Interviewer: What surface does the binder cover?

Designer: It covers a patch of strands and adjoining loops on a bacterial protein containing a translation elongation factor EF-Tu-like domain. The patch mixes hydrophobic side chains with histidines, glutamates and lysines. All structures and binding effects here are computed; no binder has been made or tested.

Interviewer: The target sequence is: MPNEETQPPEEEKLIGEITHYFSNIEVAVIELSGALKVGDSIRIVGGVETDFTQTVESMEIEHEKVKEAKAGDSVGLKVSQKIREGYKVYKV

The starting nanobody, numbered sequentially along its chain, is: QVQLQESGGGLVQAGGSLRLSCAASGTDSPLPYMGWYRQAPGKEREFVAAIYEDDYTEYADSVKGRFTISRDNAKNTVYLQMNSLKPEDTAVYYCAVDTDYFSFFSGPLYWGQGTQVTVSS

Backbone model:
Amino acid sequence: MPNEETQPPEEEKLIGEITHYFSNIEVAVIELSGALKVGDSIRIVGGVETDFTQTVESMEIEHEKVKEAKAGDSVGLKVSQKIREGYKVYKV
Amino acid sequence: QVQLQESGGGLVQAGGSLRLSCAASGTDSPLPYMGWYRQAPGKEREFVAAIYEDDYTEYADSVKGRFTISRDNAKNTVYLQMNSLKPEDTAVYYCAVDTDYFSFFSGPLYWGQGTQVTVSS
Repeated sequence: MPNEETQPPEEEKLIGEITHYFSNIEVAVIELSGALKVGDSIRIVGGVETDFTQTVESMEIEHEKVKEAKAGDSVGLKVSQKIREGYKVYKV
Repeated sequence: QVQLQESGGGLVQAGGSLRLSCAASGTDSPLPYMGWYRQAPGKEREFVAAIYEDDYTEYADSVKGRFTISRDNAKNTVYLQMNSLKPEDTAVYYCAVDTDYFSFFSGPLYWGQGTQVTVSS
């Protein structure tokens, strides 16, 4: 008998929204509604065609590096594609 | 080579206002990051407010709504308007700047000597 592993549907949790983008250094500011740690994967979705996933390699709060952040924090992190304010951030 | 001169500190009664200034020299304007930090006796230095080259601003929760950061690029100067001052705002206030446009995680901030703010009850 084939034993297919049935997993619950993956639910990408909304964990934040882009509130600013420093285009000259490619850094996004994200206001978090959920927890985020260095090493997590996030998906950024917005506009007509922006939808990409990346690893969080580092984060800053108030110009100081942090390894983890929680709901209510605003974090800066480098992004691999151009983004705009209002784009949604999901934890993958 | 970067030199910072803070001014505007002093003694003020609770509920009063002060305006701090920090003039930067030995560097170009606008700077990518200009900020204010403070240190009360026996405590660690803490972030207060910052302004970035594109005028994006950040504030510590404890000062939101009371303090306003701004800058004048012609004078290469950052300001901190402090309203509704409380005794717990008593500290030495330090100006700090970053001169590296291309490093998100760059090295040290340049620090001023500090200016004392004392808020009496």

How do they meet?

Designer: The binder's CDR2 lies against target H20, F22 and V29. Its CDR3 reaches from V27 across to K65, and shares target H63 with CDR1. Framework F47 touches target E62. Each candidate is compared with the reference, the best design so far.

Interviewer: Take the CDR3 substitutions D100->E and Y101->M. D100 has no steady contact, and Y101 grazes target N24 and I25.

Designer: This candidate ranks higher and becomes the reference. E100 also lacks a steady partner, and M101 only brushes I25, so the contacts explain neither the gain nor which substitution supplies it.

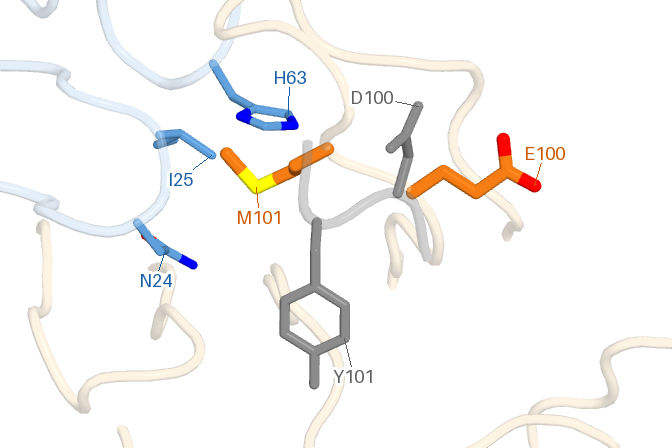
Binder D100->E and Y101->M near target N24, I25 and H63, with old side chains gray, new ones orange and target residues blue. These views use one predicted model apiece and draw its polar contacts as dashes; some don't hold up in repeat predictions, and the text doesn't count them.

Interviewer: What about Y52->F with S103->R? In CDR2, Y52 rests against target F22, while S103 in CDR3 has no regular partner.

Designer: Predicted binding is reduced, so the reference stays. The candidate has no reliable placement on the target. Losing the tyrosine hydroxyl or adding a long, charged side chain could be responsible.

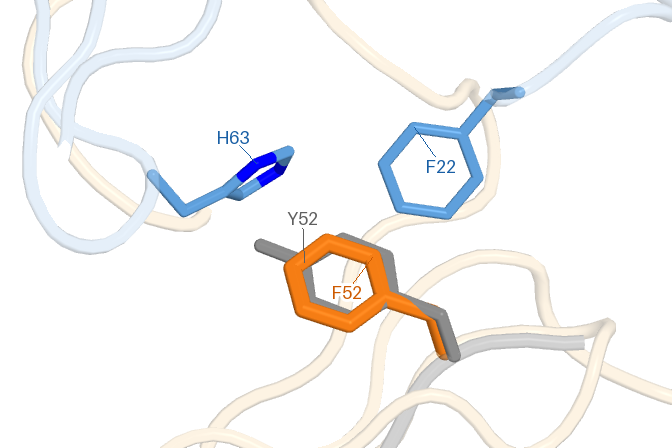
Binder Y52->F beside target F22 and H63.

Interviewer: F104, in CDR3, lies against target V27, E60, G76 and L77. What does F104->L do?

Designer: Predicted binding is essentially unchanged, and we keep phenylalanine. Leucine retains only a glancing contact with E60. It is still hydrophobic, but the contacts don't explain why losing so much packing costs so little.

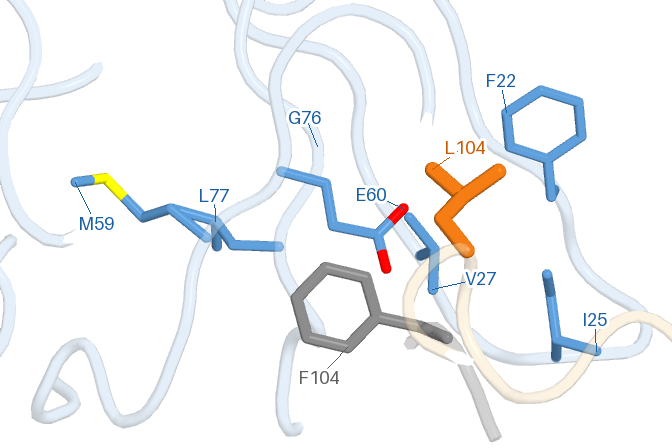
Binder F104->L among target V27, E60, G76 and L77.

Interviewer: And Y52->Q alone, replacing the ring that meets target F22?

Designer: It ranks far lower, with no dependable pose. Flexible, polar glutamine probably cannot supply the flat face that tyrosine presents to F22.

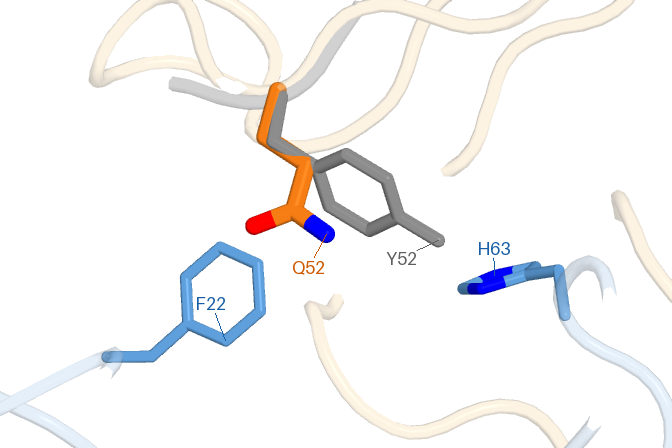
Binder Y52->Q near target F22 and H63.

Interviewer: In CDR1, Y33 leans on target H63. How does Y33->W fare?

Designer: Predicted binding is improved, and this is the new reference. W33 keeps the packing and adds a hydrogen bond to H63. Binder M101 also gains contact with target F22, and binder F102 with F22 and I25. Tryptophan offers a broader ring and an NH donor, and may help settle CDR3 against the target.

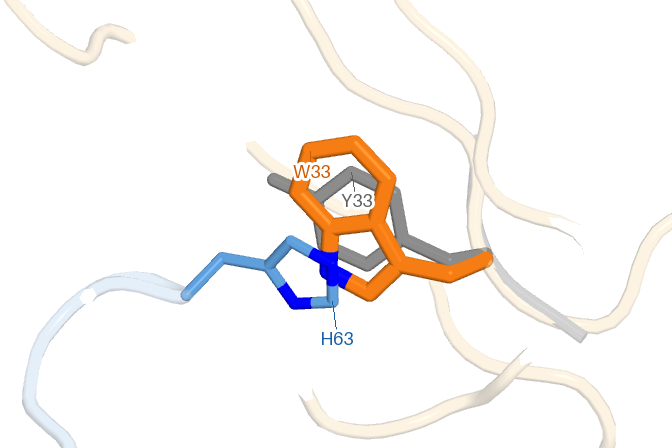
Binder Y33->W next to target H63.

Interviewer: Consider W33->H with Y52->F, changing that partner of target H63 and the tyrosine on target F22.

Designer: The pair ranks much lower and cannot be positioned with confidence. Both sites stay aromatic, but one ring shrinks and the other loses its hydroxyl. Either might matter.

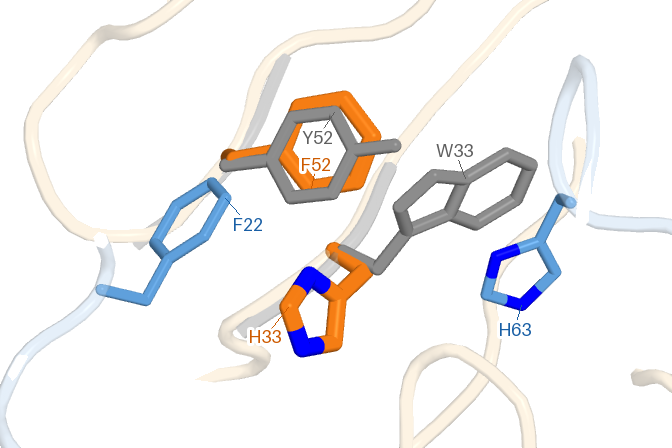
Binder W33->H and Y52->F with target F22 and H63.

Interviewer: F102 in CDR3 now touches target F22, I25, V27 and E60. What happens with F102->Y?

Designer: Predicted binding is sharply reduced. Y102 keeps only I25. Binder S103 also loses the hydrogen bonds it makes to target E60 in the reference, and binder F105 loses I25. The added hydroxyl may fit poorly in this largely hydrophobic spot, displacing the loop.

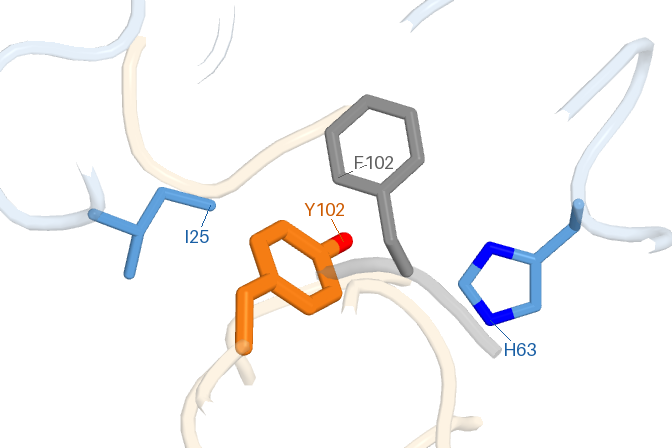
Binder F102->Y near target I25 and H63.

Interviewer: Now P32->N with S103->R. P32 in CDR1 has no steady contact. S103 touches target H63 and hydrogen-bonds to E60 through both backbone and side chain.

Designer: This one ranks far higher, and both substitutions enter the reference. R103 keeps the backbone bond and lies along target E60, H63 and K65, while N32 has no steady partner. Arginine's reach and positive charge plausibly suit this glutamate-rich loop, but replacing proline could also help by reshaping CDR1. Arginine appeared in the lower-ranking pair with Y52->F too, so context matters.

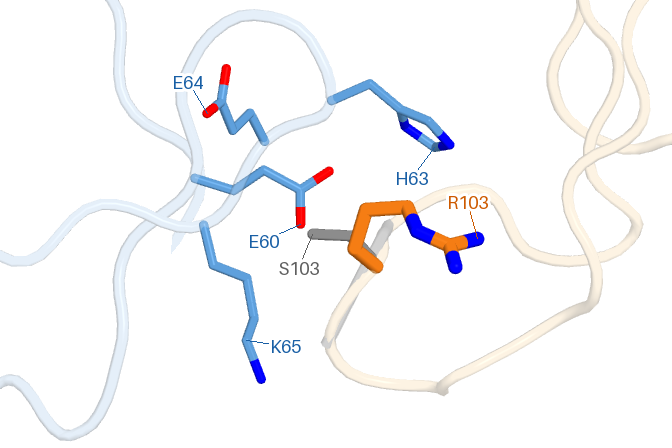
Binder S103->R alongside target E60, H63, E64 and K65.

Interviewer: What about W33->H by itself, where tryptophan packs against and hydrogen-bonds to target H63?

Designer: Predicted binding is greatly reduced, and the pose becomes uncertain. Histidine can also form hydrogen bonds, so ring size and reach probably count. That fits the order at this position: tryptophan, then tyrosine, then histidine.

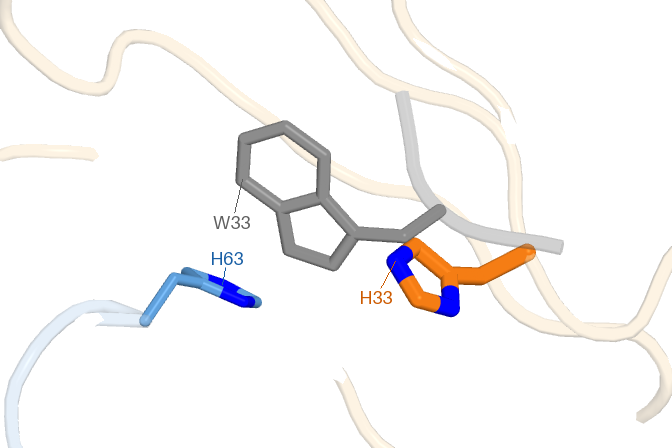
Binder W33->H facing target H63.

Interviewer: Take F102->L and L109->P in CDR3. F102 covers target F22, I25, V27 and E60, while L109 just skims H63.

Designer: Together they rank far lower, without a trustworthy pose. Leucine may underfill the ring's space, and proline may distort the base of the loop. Their effects can't be separated.

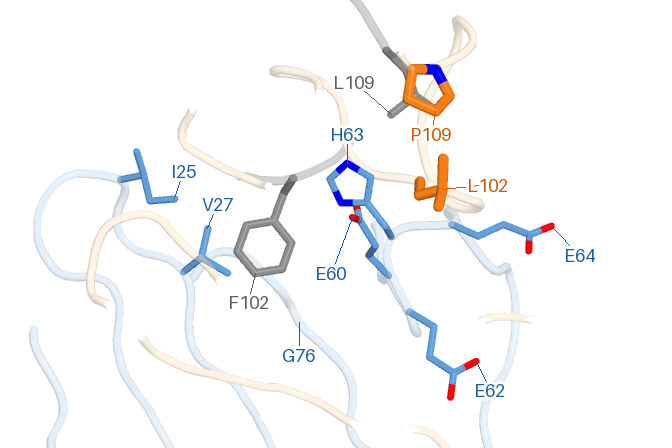
Binder F102->L and L109->P near target I25, V27, E60 and H63.

Interviewer: How about E100->L with R103->E? E100 lightly touches target H63, and R103 spans E60, H63 and K65.

Designer: Predicted binding is heavily reduced. Neither new residue holds a steady contact. Binder M101 loses a backbone hydrogen bond to H63, and binder F102 leaves target F22 and V27. Repulsion between E103 and target E60 is a plausible cause, although L100 may contribute.

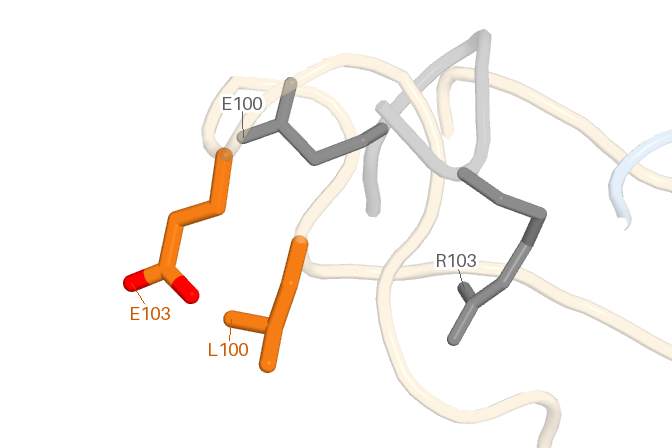
A close view of binder E100->L and R103->E.

Interviewer: Y52->S with F105->Y changes the ring on target F22 and a CDR3 ring now touching target I25, V27 and K78. The result?

Designer: It ranks much lower, and no convincing pose emerges. Serine removes the ring at 52, as glutamine did, which could be enough. That leaves the effect of tyrosine at 105 unresolved.

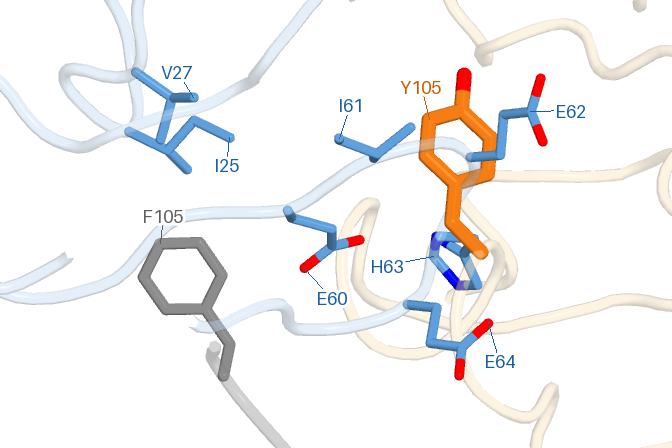
Binder F105->Y near target I25, V27 and E60.

Interviewer: In this reference, F104 contacts target V27, S58, M59, E60, G76 and L77. What does F104->T give?

Designer: A large reduction in predicted binding, with no secure placement. Threonine is short and partly polar, so it probably covers too little of a site where the larger, nonpolar leucine was tolerated earlier.

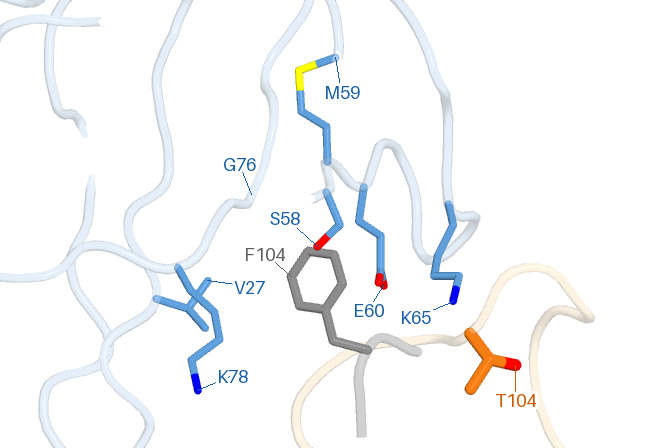
Binder F104->T among target V27, S58, M59, E60 and G76.

Interviewer: And F104->Y, at that same patch around target V27 and G76?

Designer: This candidate ranks far lower as well, and its position is unresolved. The ring survives, so the hydroxyl is the likely difficulty: it may lack room or a hydrogen-bonding partner.

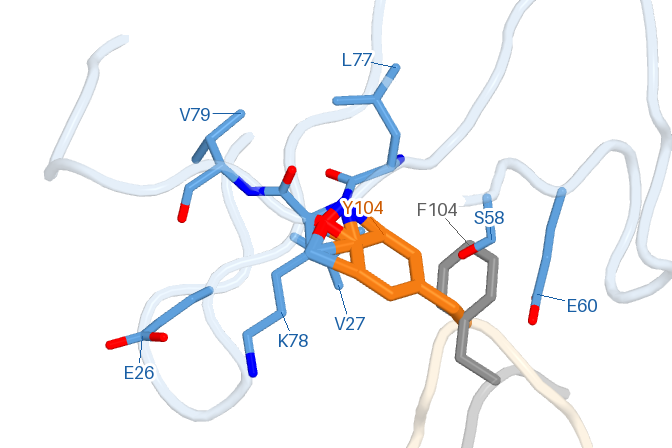
Binder F104->Y near target V27, S58, E60, L77 and K78.

Interviewer: D98 in CDR3 touches target H63 and hydrogen-bonds to it. What about D98->H?

Designer: Predicted binding is strongly reduced, leaving no reliable pose. Aspartate's compact, negative carboxylate is a good acceptor for a histidine NH. A bulkier, mostly neutral ring probably cannot reproduce that arrangement.

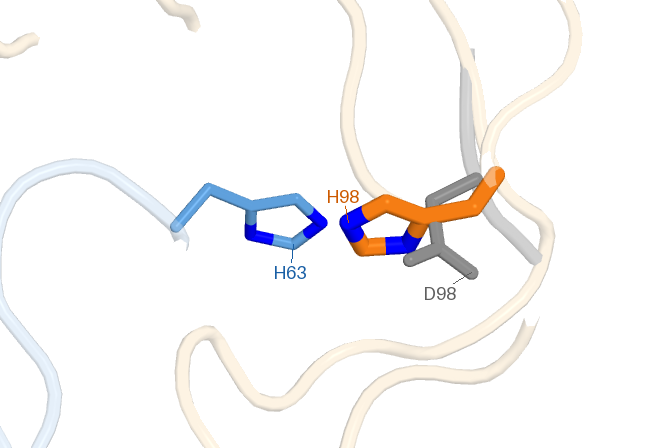
Binder D98->H beside target H63.

Interviewer: Consider F102->K with F104->I. Both rings touch target V27 and E60, with F102 extending to F22 and F104 to L77.

Designer: The combination ranks far lower and has no well-defined pose. Lysine would bring charge onto hydrophobic residues, and isoleucine, branched near the backbone like threonine, may fit less well than leucine. Neither is isolated here.

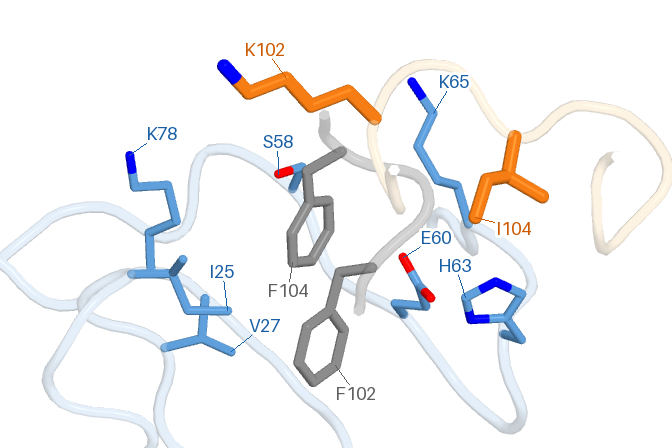
Binder F102->K and F104->I near target I25, V27, S58 and E60.

Interviewer: What of M101->Y with F102->Y? Both residues lie on target F22 and I25, and the M101 backbone bonds to H63.

Designer: Predicted binding is much reduced, and the placement is doubtful. F102->Y was already costly alone and may account for this, so we learn little about restoring tyrosine at 101.

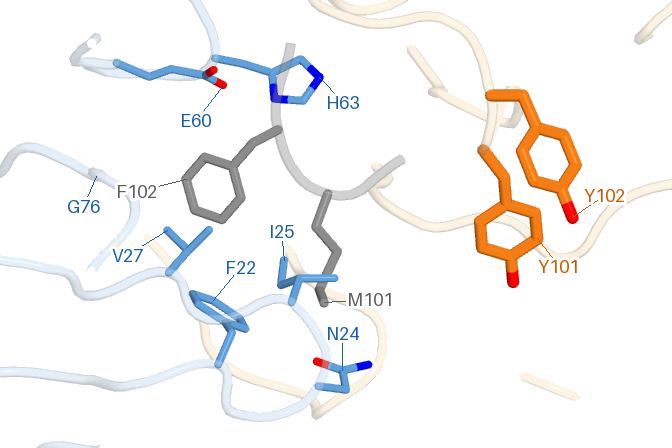
Binder M101->Y and F102->Y around target F22, I25, V27 and H63.

Interviewer: Take D54->T with L109->Y. D54 in CDR2 hydrogen-bonds to target H20 and touches F22, while L109 grazes H63.

Designer: That ranks far lower, so the reference stands. Neither replacement makes a steady contact. Binder W33 loses its hydrogen bond to H63, Y56 loses target V29, and R103 loses target K65. Removing the carboxylate at H20 or adding bulk at 109 may shift the whole binder.

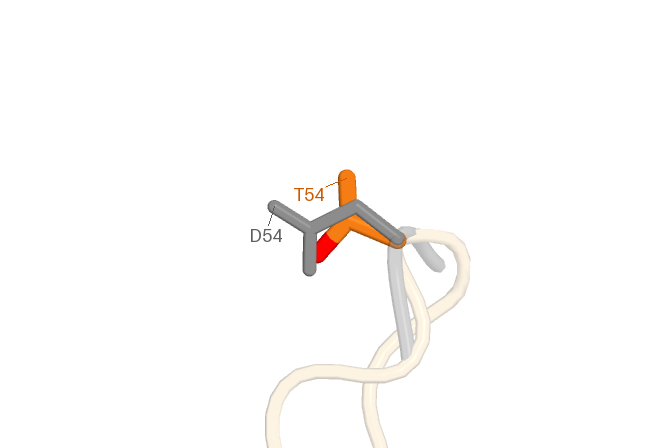
A close view of binder D54->T and L109->Y.

Interviewer: Which design comes out best overall?

Designer: The one carrying P32->N, Y33->W, D100->E, Y101->M and S103->R. It ranks far higher than the start, and its predicted interface is confident.

Its sequence is: QVQLQESGGGLVQAGGSLRLSCAASGTDSPLNWMGWYRQAPGKEREFVAAIYEDDYTEYADSVKGRFTISRDNAKNTVYLQMNSLKPEDTAVYYCAVDTEMFRFFSGPLYWGQGTQVTVSS

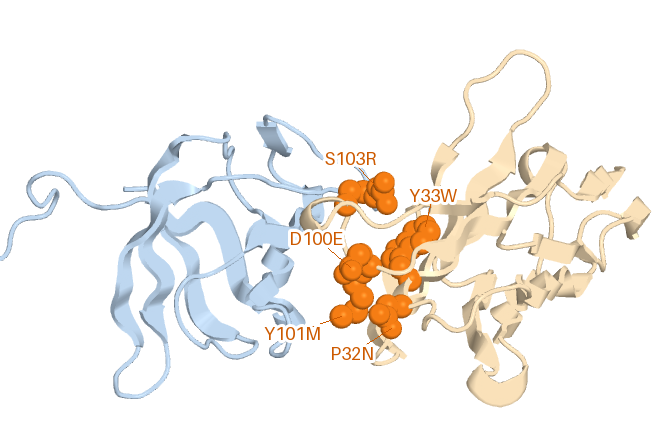
The final complex, with the target pale blue, the binder pale orange and side chains that differ from the start as orange spheres.

Interviewer: So what does this target want from a binder?

Designer: The predictions favor surrounding target H63 with a broad ring at binder 33, preferably tryptophan, an aspartate at 98 and the backbone of M101. Around target F22 and H20, they favor keeping binder Y52 and D54, with Y56 alongside, although D54 is only changed in a pair and Y56 never is.

The hydrophobic stretch of target F22, I25 and V27, continuing to G76 and L77, suits nonpolar side chains: M101 and phenylalanines at 102, 104 and 105. Leucine is tolerated at 104 in an early reference. Near target E60, the best design has arginine at 103, though it shares the credit with N32.

The predictions argue against adding hydroxyls at 102 or 104, putting threonine at 104, using histidine at 33 or 98, and removing the ring at 52. With less certainty, since these come from paired substitutions, they also disfavor negative charge at 103 and positive charge at 102.